Biochemist: The target is ribonuclease VapC from Microbacterium.

Target sequence: MLIYVDTSAALKRVFEEDESAALMTAIDEAVLGGDRLISSHLTRVELGRGIRRRIEFESHARLTSAFEAATADIAFAPMSPSIIESARIIGPPVLRSLDAIHLAAAIAVGAGEVWTYDERLAAASEEMGIVARMPS

Starting minibinder: MRPARLNLQGLVRAPIRRLRDRDVRRRILDEAARIQRAYRGEPEIAAEYLDDLRRLLAGLPLAPEVRREIADALEWYESVNR

Here is the predicted structure of the unmutated complex.
């Protein structure tokens, strides 16, 4: 099964938060069971910027190491024009633009689940019939 | 609001993915988890666990780049928690 991992979930692999231990265990179990992690290149942009905001005064090597930790075992799907067109209209009006892109990308790759800690993305995913997970 | 804490398991997981020995990978991850738990309540014991892991790594047949990446992660984690 393909599991779409968004930025909020991937960040917990770099920063220890209350849910991080449960997330790390869930990822290990999913990959061991033959599931595959996928995301979009939007997630790479968000991770790079999010990591830089949280880690001040660190070397570029350490920033790279954090990014590699966040993206380990994740394949990244291309951002096609059809994903952008779908994102323009997908989901409820309250869904933010970046989350709409995540949802459109998850659908386009055929993800069976979306792993996110963003409640709006989780709710929109469920409305589209895609199971949302927040391991805790 | 607390400063962000590094996830040592996450930092170590990336370089050890290249190791073929599953038991060695699991042991390194278990030691990283133990260090993280200790820093939450007993930082002096956490420092001892860090030294224990460094000694374990010294005795393992690791590729030089894997050894360096894990050592860098431990050094970074220690520097943030001083």
């Amino acid at each position: 099964m393909l599991i779409y991992v968004d930025t909020s979930a991937a960040l917990k692999r770099v920063f220890e938060e209350d849910e991080s231990a449960a997330l790390m265990t869930a990822i290990d179990e999913a990959v061991l069971g033959g599931d595959r992690l996928i995301s979009s290149h939007l997630t790479r942009v968000e991770l790079g910027r999010g990591i830089r905001r949280r880690i001040e005064f660190e070397s570029h090597a350490r920033l790279t190491s954090a990014f590699e930790a966040a993206t380990a075992d994740i394949a990244f799907a291309p951002m096609s024009p059809s994903i952008i067109e779908s994102a323009r209209i997908i989901g409820p009006p309250v869904l933010r633009s970046l989350d709409a892109i995540h949802l459109a990308a998850a659908i386009a790759v055929g993800a069976g689940e979306v792993w996110t800690y963003d409640e709006r993305l989780a709710a929109a995913s469920e409305e589209m019939g895609i199971v949302a997970r927040m391991p805790s | 609001m607390r400063p962000a804490r590094l996830n040592l398991q996450g930092l170590v997981r990336a370089p050890i993915r290249r190791l073929r020995d599953r038991d060695v990978r699991r042991r390194i991850l278990d030691e990283a988890a133990r260090i993280q738990r200790a820093y939450r309540g007993e930082p002096e014991i956490a420092a001892e666990y860090l030294d224990d892991l460094r000694r374990l790594l010294a005795g393992l047949p690791l590729a030089p780049e894997v050894r360096r990446e894990i050592a860098d992660a431990l050094e970074w984690y220690e520097s943030v928690n001083r």

Structural biologist: All structures and binding changes here come from computational prediction, not laboratory measurement.

Biochemist: What does mutating Gln9 to Phe, in the binder's first helix, do?

Structural biologist: Computed binding goes down sharply. Gln9 only grazes target Met24, and with Phe the binder cannot be placed reliably, so the contacts offer no explanation.

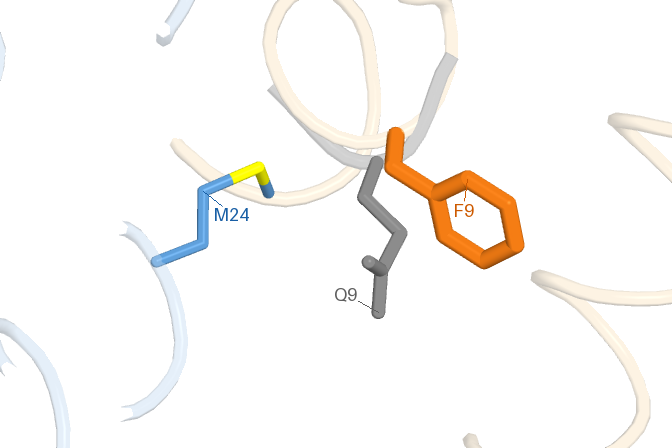
Gln9 to Phe near target Met24, with the old side chain gray, the new one orange and target residues blue. Here and below, any dashes link polar atoms that lie close in one sampled model; the text follows the consensus of the predictions, so the two can differ.

Biochemist: And Leu6 to Ala, in the opening loop?

Structural biologist: That design scores below the start. Leu6 rests against target Phe15, whereas Ala hardly reaches it, suggesting a loss of useful hydrophobic contact. Elsewhere, binder Trp76 loses its hold on target Glu58, although binder Ser79 gains a hydrogen bond to target Arg62.

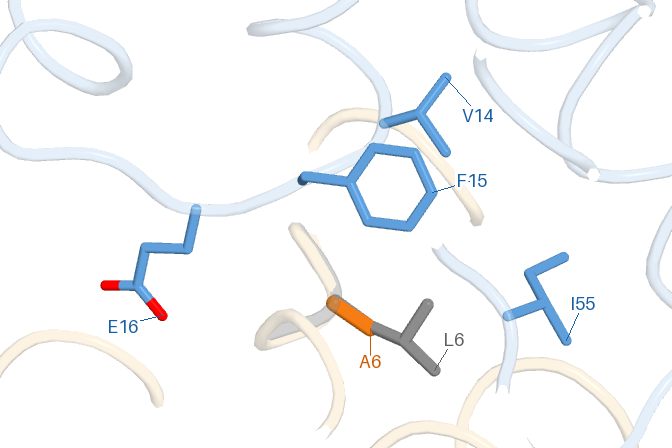
Leu6 to Ala beside target Val14, Phe15 and Glu16.

Biochemist: What about Ser79 to Glu, in the fourth helix?

Structural biologist: The modelled interface improves. Ser79 only brushes target Arg62, while the longer, negatively charged Glu forms a salt bridge with it, the likely source of the gain. This design becomes the current lead.

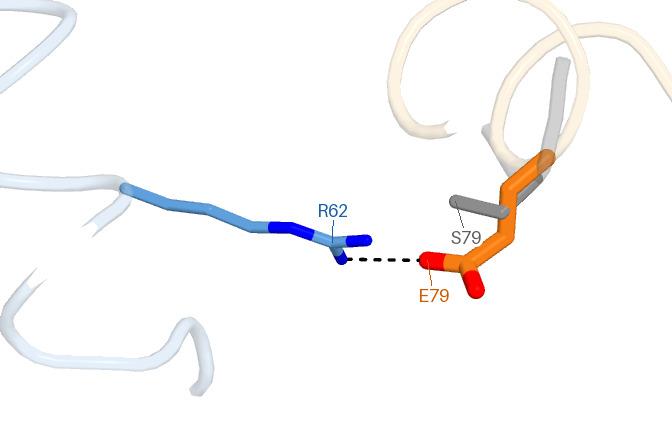
Ser79 to Glu beside target Arg62.

Biochemist: How does Gln9 to Phe fare on that background?

Structural biologist: It scores far below the current lead. Again, a glancing contact with target Met24 gives way to a complex too uncertain to interpret.

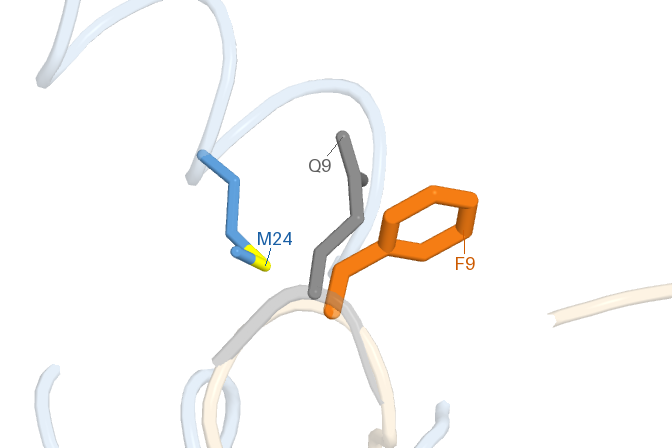
Gln9 to Phe near target Met24.

Biochemist: And Trp76 to Phe, in the fourth helix?

Structural biologist: The predicted effect is strongly negative. Trp76 lies against target Ile55, Glu58 and Arg62 and hydrogen-bonds to Glu58. Phe, smaller and without a ring NH, meets target Phe57 and Arg62 instead. A new salt bridge from binder Glu75 to target Arg62 apparently cannot compensate.

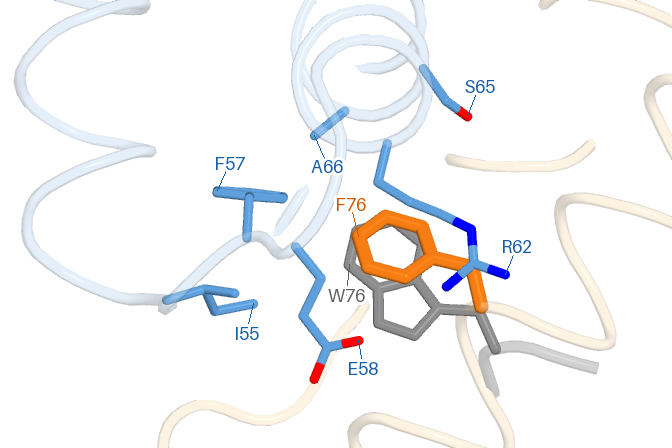
Trp76 to Phe among target Ile55, Phe57, Glu58 and Arg62.

Biochemist: What happens with Leu11 to Ile, in the first helix?

Structural biologist: Computed binding goes down. Leu11 skims target Ser65, Ala66 and Ala69, and Ile skims target Val14, Ser65 and Ala69. Such faint contacts explain little, though Ile's branching near the backbone may suit the helix less well.

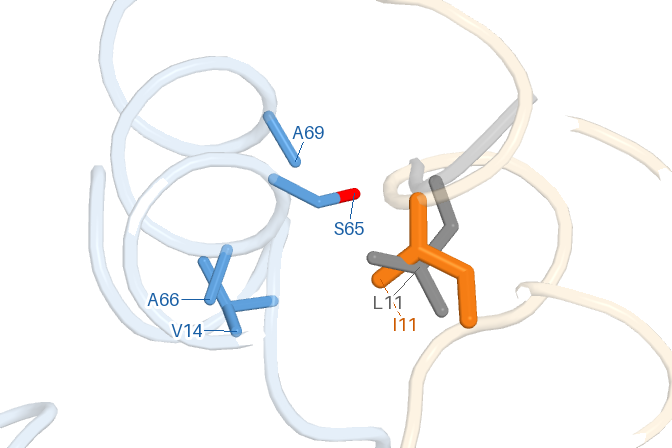
Leu11 to Ile near target Val14, Ser65, Ala66 and Ala69.

Biochemist: And Glu79 to Met?

Structural biologist: The modelled interface deteriorates, so Glu stays. Uncharged Met trades the salt bridge with target Arg62 for a marginal contact. Together with the Ser result, this suggests that charge matters here more than length.

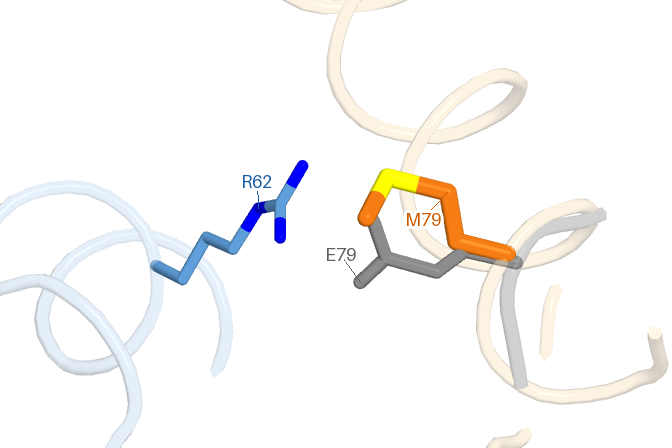
Glu79 to Met beside target Arg62.

Biochemist: What about Arg17 to Gln, in the first helix?

Structural biologist: It scores about level with the current lead and is not kept. Arg17 makes little contact with target Asp73 in this lead's model, and Gln hydrogen-bonds to it without evident benefit.

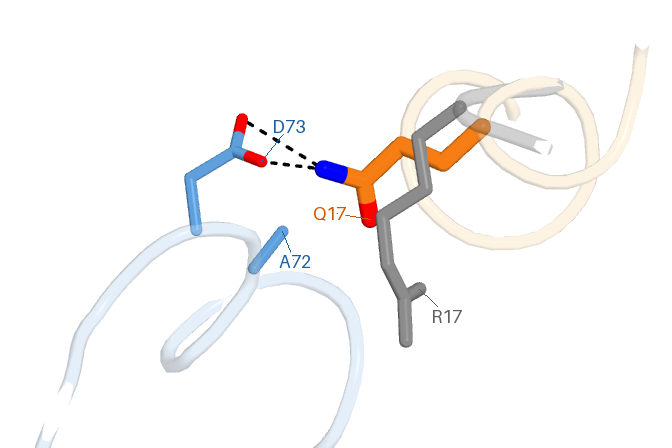
Arg17 to Gln near target Ala72 and Asp73.

Biochemist: And binder Arg13 to Tyr, one helical turn earlier?

Structural biologist: Computed binding goes up greatly. The old Arg touches target Met24 and forms a salt bridge with target Asp28, but sits near the target's own Arg13. Tyr packs against target Met24, Ala72 and Asp73 and hydrogen-bonds to Asp73. Relief of charge repulsion and the ring's fit probably both help. Binder Gln9, Arg22 and Arg25 also gain contacts with target Met24, Leu32 and Asp28, respectively. The current lead now carries Tyr13 and Glu79.

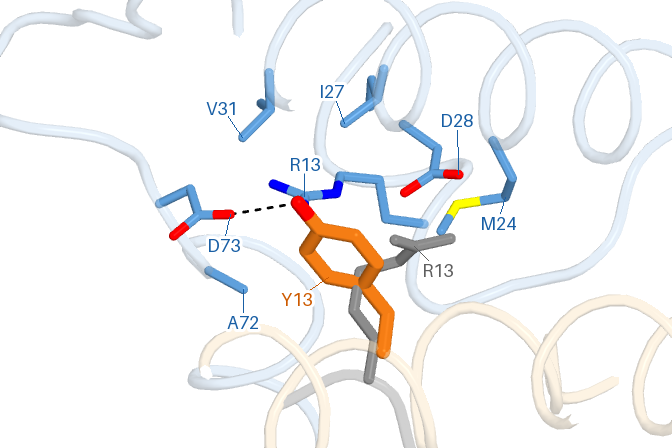
Binder Arg13 to Tyr among target Arg13, Met24, Asp28, Ala72 and Asp73.

Biochemist: What does Val80 to Phe do in the fourth helix?

Structural biologist: The predicted effect is neutral, so Val stays. Val80 scarcely reaches target Glu58, while Phe settles against target Ile55 and Phe57. Binder Leu6 loses its packing against target Phe15, however, which may cancel the gain.

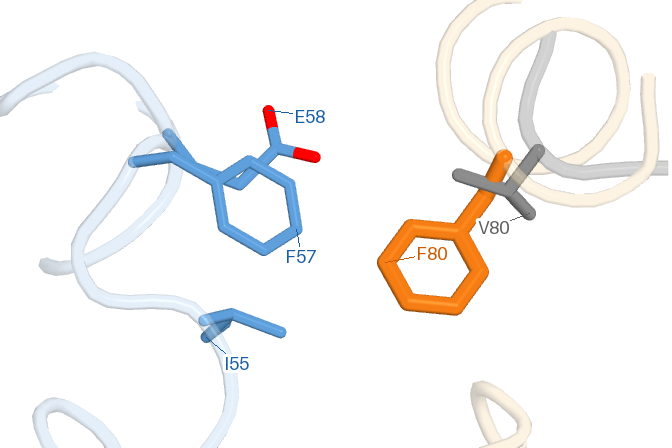
Val80 to Phe near target Ile55, Phe57 and Glu58.

Biochemist: And Gln9 to Phe on this lead?

Structural biologist: Computed binding holds about steady, and Gln stays. Both side chains lie against target Met24. Binder Ala14 gains packing with target Ala69, while some packing against target Asp73 and Leu32 disappears. Tyr13 is the only sequence difference from the previous Phe9 design, so it appears to make this mutation tolerable.

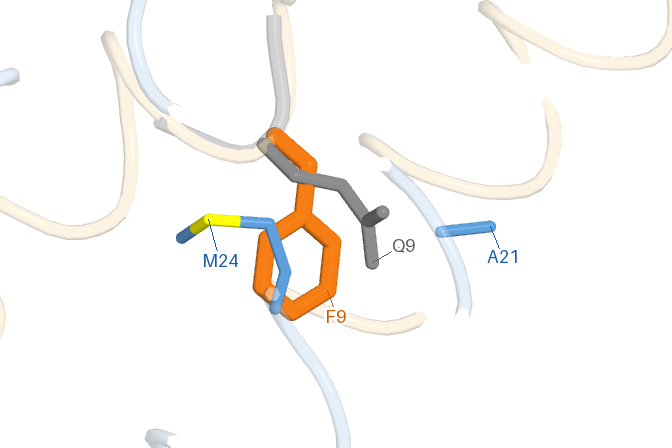
Gln9 to Phe near target Ala21 and Met24.

Biochemist: How about Leu11 to Phe?

Structural biologist: It scores much like the current lead and is set aside. Phe turns Leu's light touches into packing against target Val14, Ser65, Ala66 and Ala69. Binder Asn7 loses a hydrogen bond to the backbone of target Arg13, possibly offsetting that.

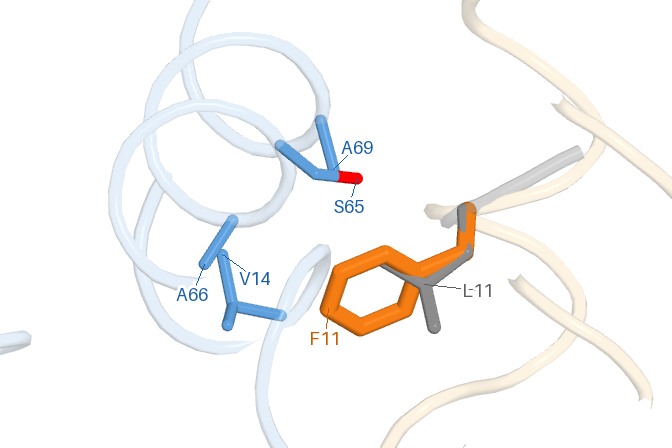
Leu11 to Phe among target Val14, Ser65, Ala66 and Ala69.

Biochemist: And Asn7 to Phe, in the opening loop?

Structural biologist: Computed binding is essentially unchanged, so Asn remains. Phe gives up Asn's hydrogen bonds to the backbone of target Lys12 and Arg13, keeps the main-chain bond to target Val14, and extends onto target Ser20, Ala21 and Met24. Binder Tyr13 and Gln36 lose some packing, so gains and losses may balance.

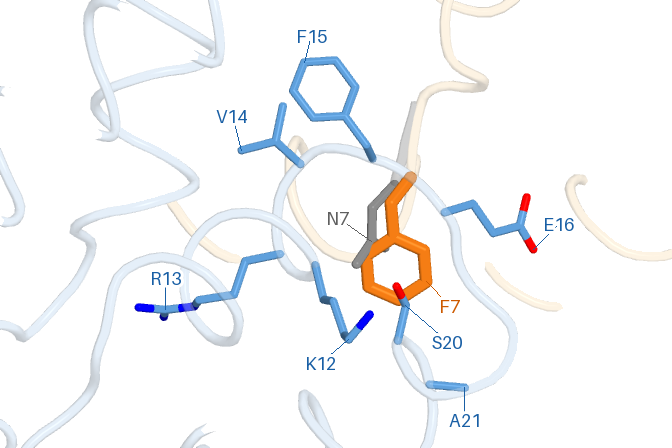
Asn7 to Phe beside target Lys12 through Glu16, Ser20 and Ala21.

Biochemist: What about Leu11 to Glu?

Structural biologist: The predicted effect is negative. Glu adds a hydrogen bond to target Ser65, which Leu only brushes, but its charge probably suits this largely nonpolar patch poorly. Binder Trp76 also loses its contacts with target Ile55 and Glu58, while binder Arg26 gains a salt bridge to target Glu29.

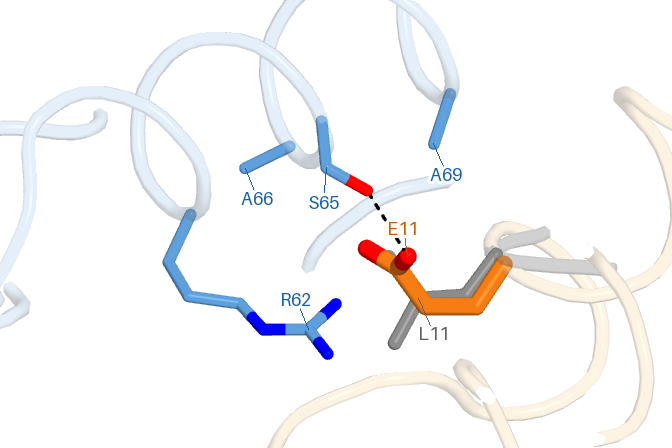
Leu11 to Glu near target Arg62, Ser65, Ala66 and Ala69.

Biochemist: And Arg17 to Ser?

Structural biologist: The design roughly ties with the current lead, which stands. Here Arg17 packs against target Asp73 and forms a salt bridge with it, whereas Ser hardly touches target Ala72 or Asp73. Given the Gln result too, that bridge seems dispensable.

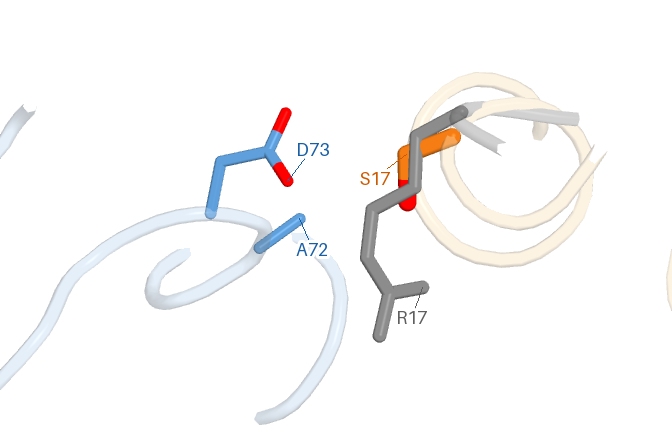
Arg17 to Ser near target Ala72 and Asp73.

Biochemist: What does Trp76 to Leu do?

Structural biologist: The modelled interface deteriorates severely. Like Phe, Leu meets target Phe57 and Arg62 but loses target Ile55 and Glu58, hydrogen bond included. Packing also shifts around binder Ala4, Leu6 and Tyr13. Hydrophobicity alone seems insufficient, though neither replacement separates Trp's size from its hydrogen bonding.

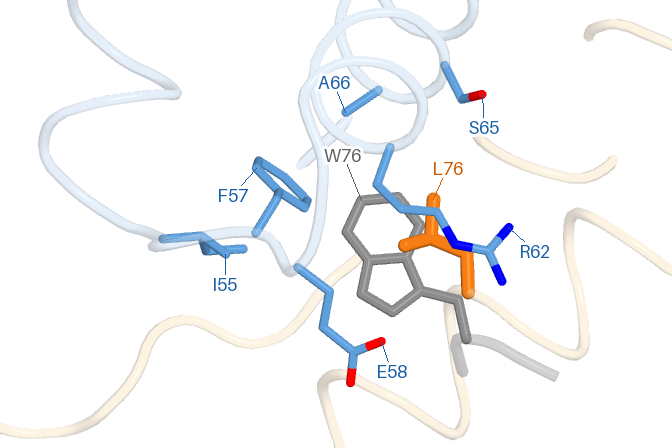
Trp76 to Leu among target Ile55, Phe57, Glu58 and Arg62.

Biochemist: Which design is best overall?

Structural biologist: The one combining Ser79 to Glu and Arg13 to Tyr, which scores far above the start and has a confidently predicted interface.

Its sequence: MRPARLNLQGLVYAPIRRLRDRDVRRRILDEAARIQRAYRGEPEIAAEYLDDLRRLLAGLPLAPEVRREIADALEWYEEVNR

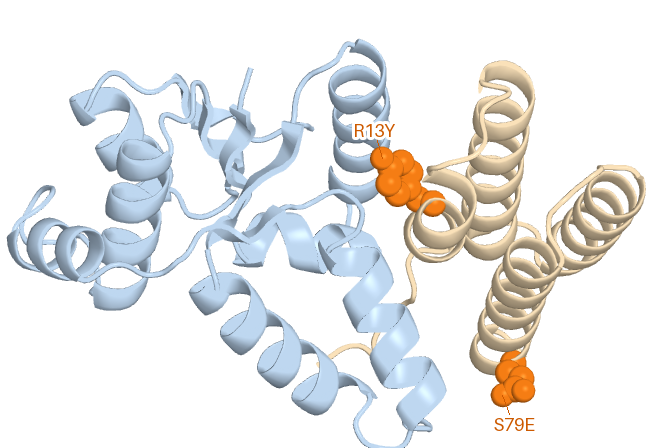
The final complex, with the target pale blue, the binder pale orange, and binder Tyr13 and Glu79 as orange spheres.

Biochemist: So what does this target want from a binder?

Structural biologist: The predictions favor Trp at binder position 76, spanning target Ile55, Glu58 and Arg62, and a negative charge at 79 facing that arginine. At 13 they favor Tyr, an uncharged ring that packs against target Met24 and Ala72 and hydrogen-bonds to target Asp73. In the opening loop, which pairs with the target's backbone, they favor Leu's hydrophobic reach at 6, against target Phe15.

They disfavor shrinking binder residues 6 or 76, Arg at 13, and Ile or Glu at 11, and they tolerate Phe9 only alongside Tyr13. Binder position 17 is permissive, and extra aromatic packing at 7, 11 or 80 brings no net predicted gain.